The target was a bacterial transcriptional regulator of the XRE family. Its binding site was a largely polar surface, formed by loops and parts of the neighbouring helices.

Target sequence: MGLDMSSFGGAVASARKDKGMSQKELAAKIVKEDGQPITPQYLNDIEHDRRSPSSDHMIRQFIKVLEIKEEGVLYGLSGVLPEQDQKLVRRATPEKVDAAYVAFRKALKE

The binder was an antibody Fv, with this starting sequence: VH: QVQLVQSGAEVKKPGASVKVSCKASGYTFTNFNIHWVRQAPGQGLEWMGYIIIRKGKTKYNEKFKGKATMTSDTSASTAYMELSSLRSDDTAVYYCAREQQGNTALAYWGQGTTVTVSS VL: DIVMTQSPSTLSASVGDRVTITCKASQSVEDELAWYQQKPGKAPKLLISDTSKLQSGVPSRFSGSGSGTEFTLTISSLQPDDFATYFCQQSYSTTYTFGQGTKLEIK

A model of the two together, with the target as the first chain:
Amino acid sequence: MGLDMSSFGGAVASARKDKGMSQKELAAKIVKEDGQPITPQYLNDIEHDRRSPSSDHMIRQFIKVLEIKEEGVLYGLSGVLPEQDQKLVRRATPEKVDAAYVAFRKALKE
Amino acid sequence: QVQLVQSGAEVKKPGASVKVSCKASGYTFTNFNIHWVRQAPGQGLEWMGYIIIRKGKTKYNEKFKGKATMTSDTSASTAYMELSSLRSDDTAVYYCAREQQGNTALAYWGQGTTVTVSS
Amino acid sequence: DIVMTQSPSTLSASVGDRVTITCKASQSVEDELAWYQQKPGKAPKLLISDTSKLQSGVPSRFSGSGSGTEFTLTISSLQPDDFATYFCQQSYSTTYTFGQGTKLEIK
């Protein structure tokens, strides 16, 4: 089955179910920067769109554990830029960032 | 460092409204929910609800539906809670709090805003 | 709503004492239980998350245990700085609830 693209939580839930994992199993594999796993209730909130993913690190953990190939869609649904793209924005001129955003929007409409 | 800084104390008459602010710093504001917790004088803590900052959606404790309105301004990294139709029993300290990364405990708290409702 | 009931409501103890505070939930909250310390005029401070996970910077004399419906906070050797009110809180349900609090007074 493909990703549920209706929301970040929907995409995570559909990918988890496709791998036959329980929420408890997935939560145990998503590891925060401090080395501790997330809780099943936190994951349930994520999957039901009651919480937003808290960092690029967390999104990368979901991508890795769920073996999600369409990384760009997951970041897009999350509203979080990949850390590398955040660095590019900070170093670019405002005009260049605006142009890139226009190009992004155009590409998606085509 | 994560900080939540709240607006100053308010004295209001019954029937008025008040809007408390909670300015966040030290983290990406849209990545976490902001909770509101009330504490009446000499009493315990009461969870009022949260706002999902990225979505602008709220979950209210049923006790406070119609009394509290939670909003945010992401460009200012600020959450707000408005209390309407104030009564004397709305006198309390109101806290904003942010959840811990990856679990549901409230790790970071504002200093509290005292709202006093008196005639 | 899940009702959280703490006992005792007030506890008097001396420096060096071992103290325990209990928290009972009206239904299972699994391990989604936190403990907070609050001193007069100050915001609550998170001590323990997930029943037993001690927060960074919290002294090791604090510990948490339990599961399901019964939980304890233990201070192994009470210090003057531990005079405060303590709250448990469940976050298992979508409506969070706190215990009514336990005021720890130093004799």

Residues are numbered sequentially along each chain, not by an antibody scheme, and binder residues are labelled VH or VL. Every structure and binding outcome described here was computed, not measured.

At the start, VH loops contacted the target stretch from Asp49 to Ser54, where VH Glu99 formed a salt bridge with Arg51. CDR-H3 also reached target Lys32 and Thr39, while VL met Gln36, Gln41, Arg50 and Arg51. Each candidate was compared with the template, meaning the best design so far.

The first candidate, VH Gln101Glu in CDR-H3, was predicted to bind more tightly and became the template. Glutamate kept glutamine's contacts with target Lys32 and Ser54, exchanged a hydrogen bond to Glu33 for one to Ser55, and added packing against Ser54 and Met58. Contacts with target Arg51 also rearranged. A negative charge plausibly suited the nearby lysine while accepting hydrogen bonds from the serines.

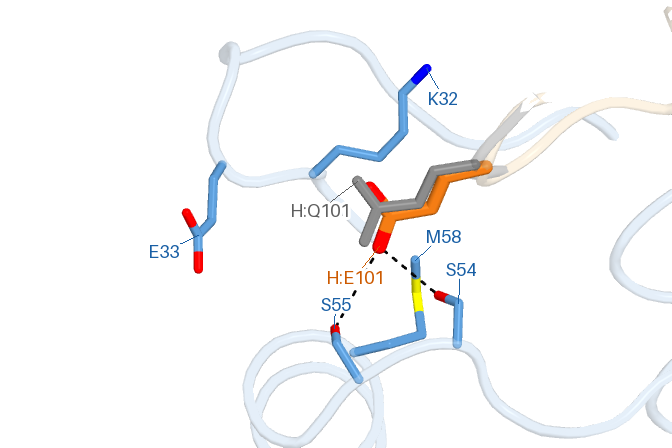
VH Gln101Glu, with the old side chain gray, the new one orange, and target Lys32, Glu33, Ser54, Ser55 and Met58 blue. Here and below, any dashes link polar atoms that lie close in one sampled model; the discussion ignores those that don't recur across predictions.

VH Arg54Ser, in CDR-H2, was predicted to bind far more weakly. Arginine had lain against target Ser52 and Gly79 and hydrogen-bonded to the backbone of Ser78 and Gly79. Serine was probably too short to span that gap, and no reliable bound arrangement emerged.

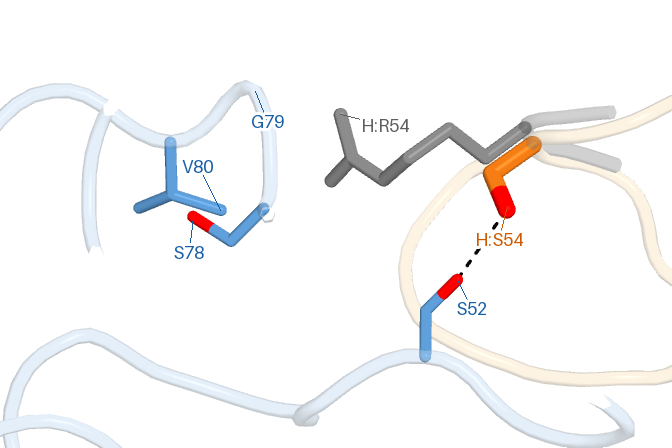
VH Arg54Ser with target Ser52, Ser78, Gly79 and Val80.

Next door, VH Lys55Arg left predicted binding about the same. Both residues hydrogen-bonded to the backbone of target Asp49, but lysine's salt bridge gave way to packing by arginine. Either long, positive side chain seemed acceptable, and the template kept lysine.

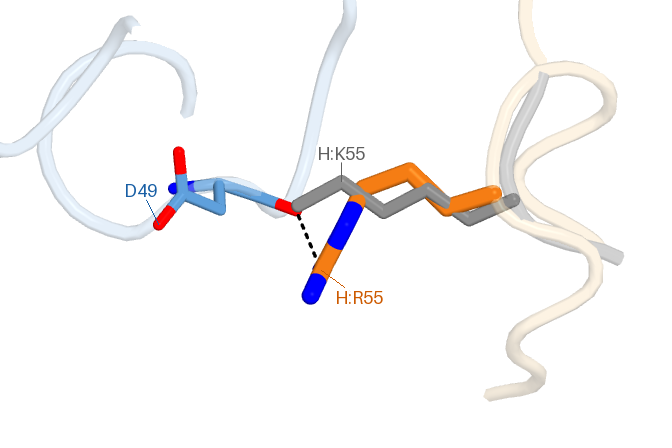
VH Lys55Arg beside target Asp49.

With VH Asn31Leu in CDR-H1, the Fv was predicted to bind far more weakly. Asparagine had rested against target Ser54 and hydrogen-bonded to its backbone. A leucine side chain cannot make that bond, a likely cause, although the candidate's placement was too uncertain to show new contacts.

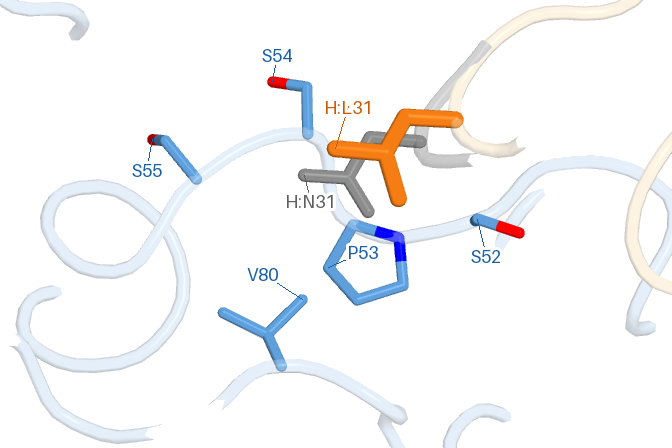
VH Asn31Leu with target Ser52, Pro53, Ser54 and Ser55.

Much weaker binding was also predicted for VH Asn33Asp in the same loop. Asparagine had hydrogen-bonded to the backbone of target Arg50, and the replacement yielded no dependable complex. An acid might look attractive near two arginines, but aspartate lacks the amide donor that this backbone bond probably required.

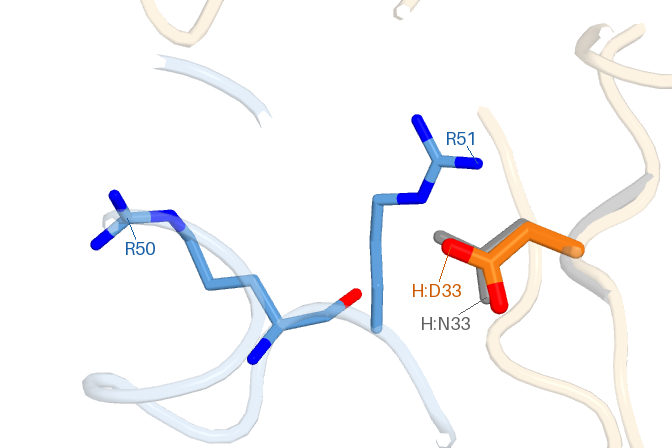
VH Asn33Asp laid onto the template's pose, beside target Arg50 and Arg51.

VL Glu32Asn, in CDR-L1, was predicted to bind more tightly and was carried forward. Old and new residues both packed against target Gln41, so the differences lay around them. The backbone of VL Tyr92 gained a hydrogen bond to Gln41, and VH Thr104 and VL Tyr96 regained contact with target Arg51, though some VH hydrogen bonds disappeared. The shorter, neutral side chain may have let its neighbours settle better.

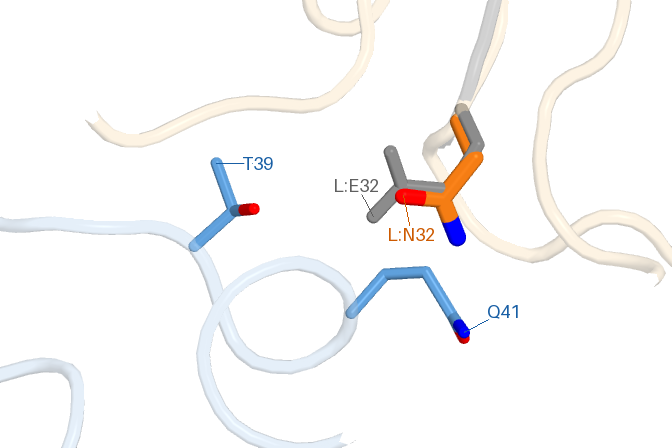
VL Glu32Asn with target Thr39 and Gln41.

Against this new template, VH Glu101Leu was predicted to bind more weakly. Leucine preserved the contacts with target Lys32 but lost the hydrogen bond to Ser54 and the packing against Ser54 and Met58. New contacts from VH Arg54 apparently did not compensate for the missing polar tip.

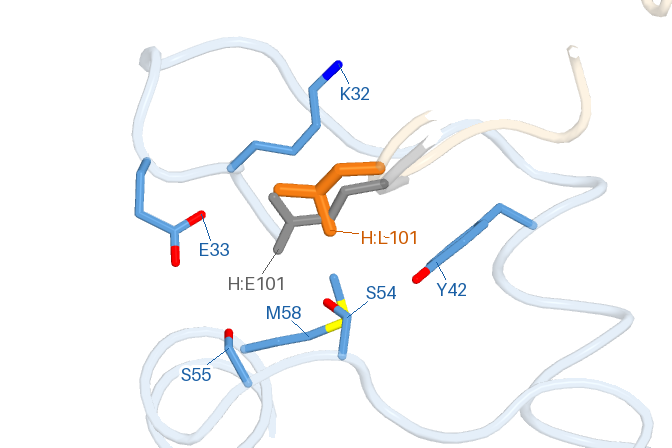
VH Glu101Leu with target Lys32, Tyr42, Ser54 and Met58.

Reversing the charge with VH Glu101Lys gave a candidate predicted to bind far more weakly. It could not be placed confidently on the target. Repulsion from target Lys32, which glutamate had contacted, would fit the pattern here: the acid fared best, the neutral residues less well, and the base very poorly.

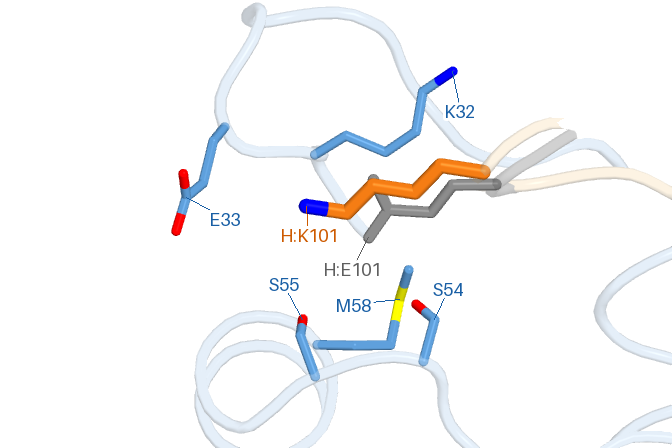
VH Glu101Lys laid onto the template's pose, near target Lys32, Glu33, Ser54 and Met58.

VH Asn33Gln was predicted to bind more weakly. Glutamine kept the bond to the backbone of target Arg50 and added packing and a hydrogen bond with Arg51. However, VH Lys55 lost its salt bridge to target Asp49, and VH Glu101 left Met58. The longer amide may have gained local contacts by shifting the wider interface.

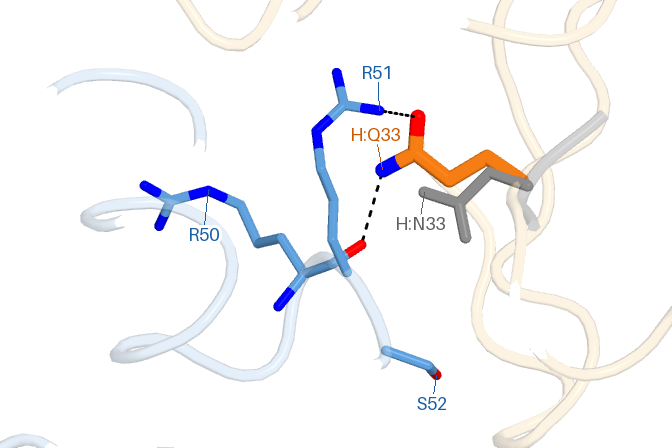
VH Asn33Gln with target Arg50, Arg51 and Ser52.

In CDR-H3, VH Gly102Arg made predicted binding far weaker. Glycine had formed a backbone-to-backbone hydrogen bond with target Thr39, whereas the arginine candidate had no trustworthy pose. Such a close approach probably left little room for a large side chain, or depended on glycine's flexibility.

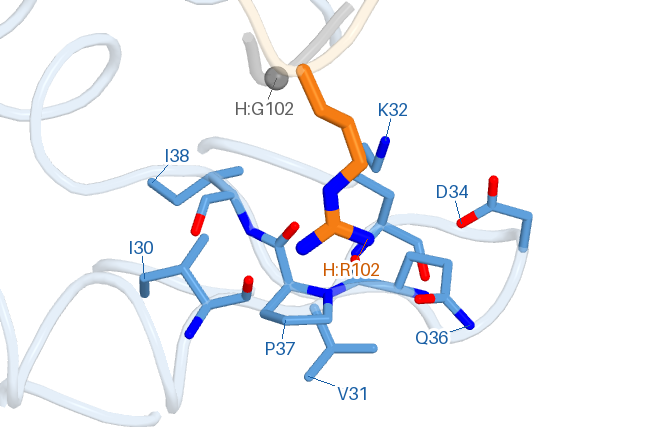
VH Gly102Arg laid onto the template's pose, near target Lys32, Gln36, Pro37 and Ile38.

VL Tyr92Gln, in CDR-L3, was predicted to bind about as tightly as the template and was not kept. Tyrosine had bonded to target Gln41 through its backbone, while glutamine only grazed that residue. The aromatic ring appeared to contribute little.

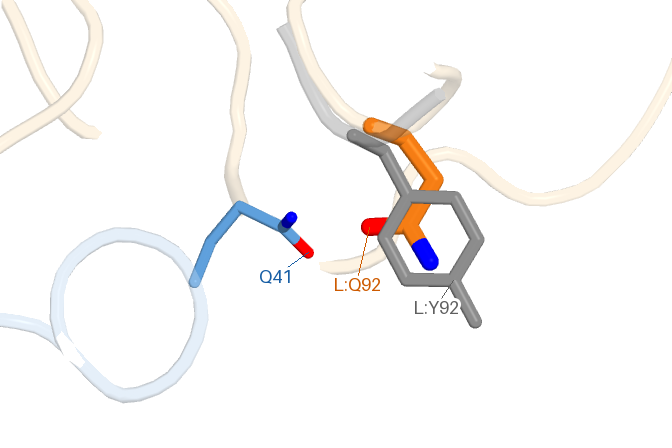
VL Tyr92Gln beside target Gln41.

VL Tyr92Leu likewise left predicted binding essentially unchanged, and tyrosine stayed. Leucine made only marginal contact with target Gln41, while VH Arg54 regained its bond to the backbone of target Gly79. Similar results for aromatic, polar and aliphatic residues suggested a tolerant position.

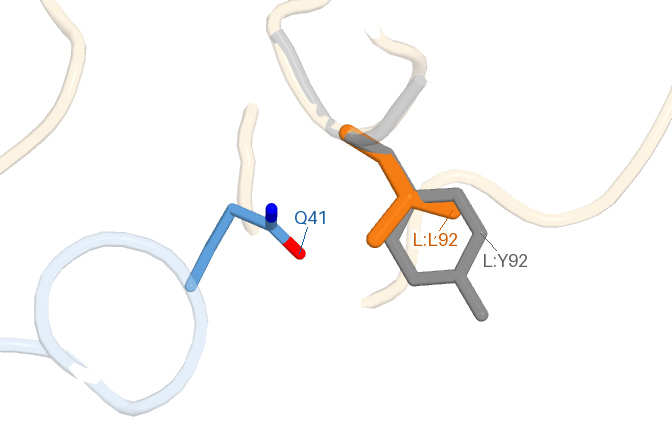
VL Tyr92Leu beside target Gln41.

The CDR-H3 candidate VH Thr104Val was predicted to bind far more weakly. Valine packed against target Gln41 and Arg51 as threonine had, though VH Glu101 lost contact with target Met58 and VL Tyr92 lost its bond to Gln41. These changes hardly explained so large a drop. Because the two side chains are similar in shape, threonine's hydroxyl presumably mattered in these polar surroundings.

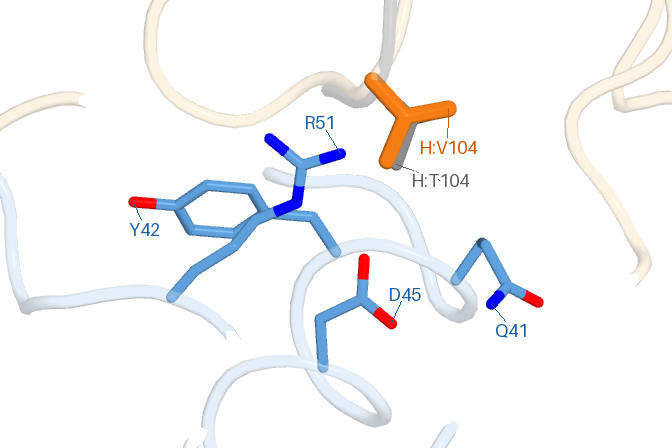
VH Thr104Val with target Gln41, Tyr42, Asp45 and Arg51.

With VH Gln100Ala in the same loop, the Fv was predicted to bind more tightly, and this became the template. Glutamine had made no consistent target contact, and alanine merely brushed target Tyr42 and Arg51. The contacts did not explain the gain, though a smaller residue may have eased the loop's fit.

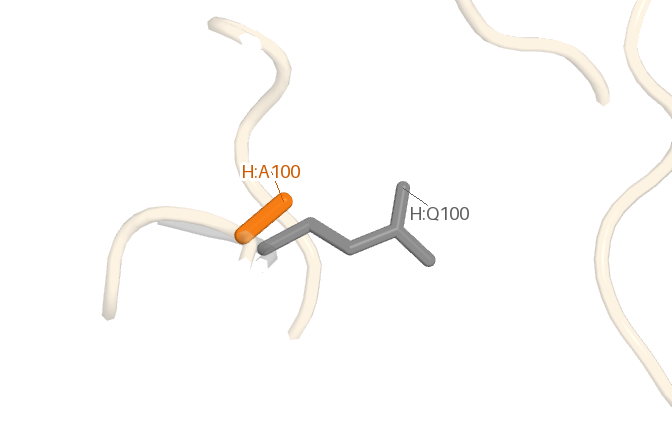
VH Gln100Ala, with no target residue close enough to be drawn.

VH Ala100Leu was predicted to bind more weakly than the alanine template. Leucine lost alanine's faint contacts and made no steady ones of its own, although VH Asn103 gained packing against target Thr39. Since both glutamine and leucine trailed alanine, size seemed more important than polarity.

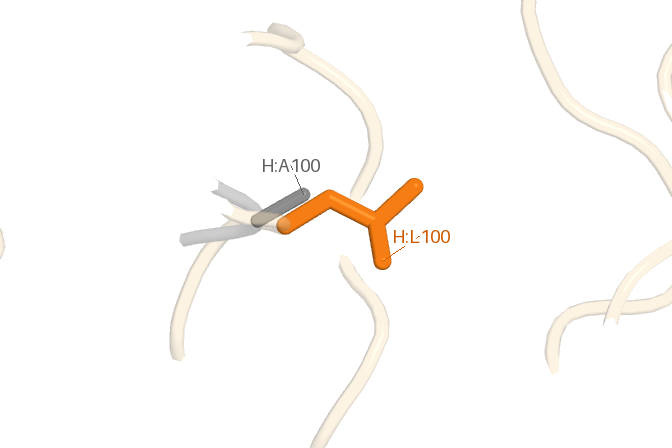
VH Ala100Leu, with no target residue near enough to show.

The best design overall combined VH Gln100Ala + VH Gln101Glu + VL Glu32Asn. It was predicted to bind far more tightly than the start, with a confidently modelled interface.

Final sequence: VH: QVQLVQSGAEVKKPGASVKVSCKASGYTFTNFNIHWVRQAPGQGLEWMGYIIIRKGKTKYNEKFKGKATMTSDTSASTAYMELSSLRSDDTAVYYCAREAEGNTALAYWGQGTTVTVSS VL: DIVMTQSPSTLSASVGDRVTITCKASQSVEDNLAWYQQKPGKAPKLLISDTSKLQSGVPSRFSGSGSGTEFTLTISSLQPDDFATYFCQQSYSTTYTFGQGTKLEIK

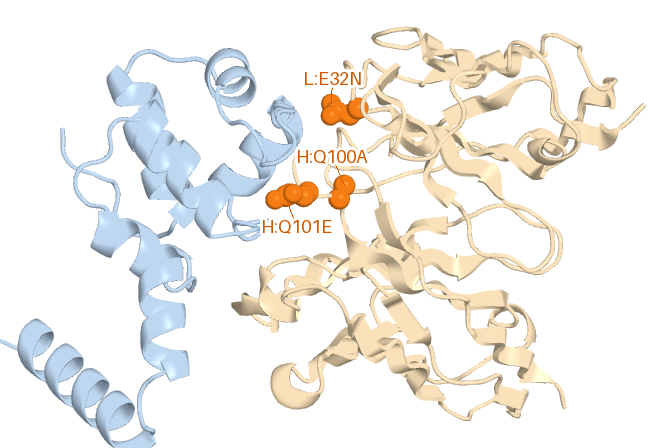
The final complex, with the target pale blue, the binder pale orange, and the side chains that differ from the start as orange spheres.

For this target, the predictions favored precisely placed polar groups, many of them aimed at its backbone. They preferred short amides at VH Asn31 and VH Asn33, the long reach of VH Arg54 toward target Ser78 and Gly79, and an acid at VH position 101 beside target Lys32 and Ser54. CDR-H3 fared best with small residues at VH Ala100 and VH Gly102 and a hydroxyl at VH Thr104, while VL position 32 favored asparagine over glutamate. VH position 55 accepted lysine or arginine, and VL position 92 was permissive. Target Arg50 and Arg51 were also held by VH Ile52, VH Glu99, VL Thr94 and VL Tyr96, which were never varied. The predictions argued against hydrophobic replacements at VH positions 31, 101 and 104, an acid or longer amide at VH 33, serine at VH 54, positive charge at VH 101, and bulk at VH 100 or 102.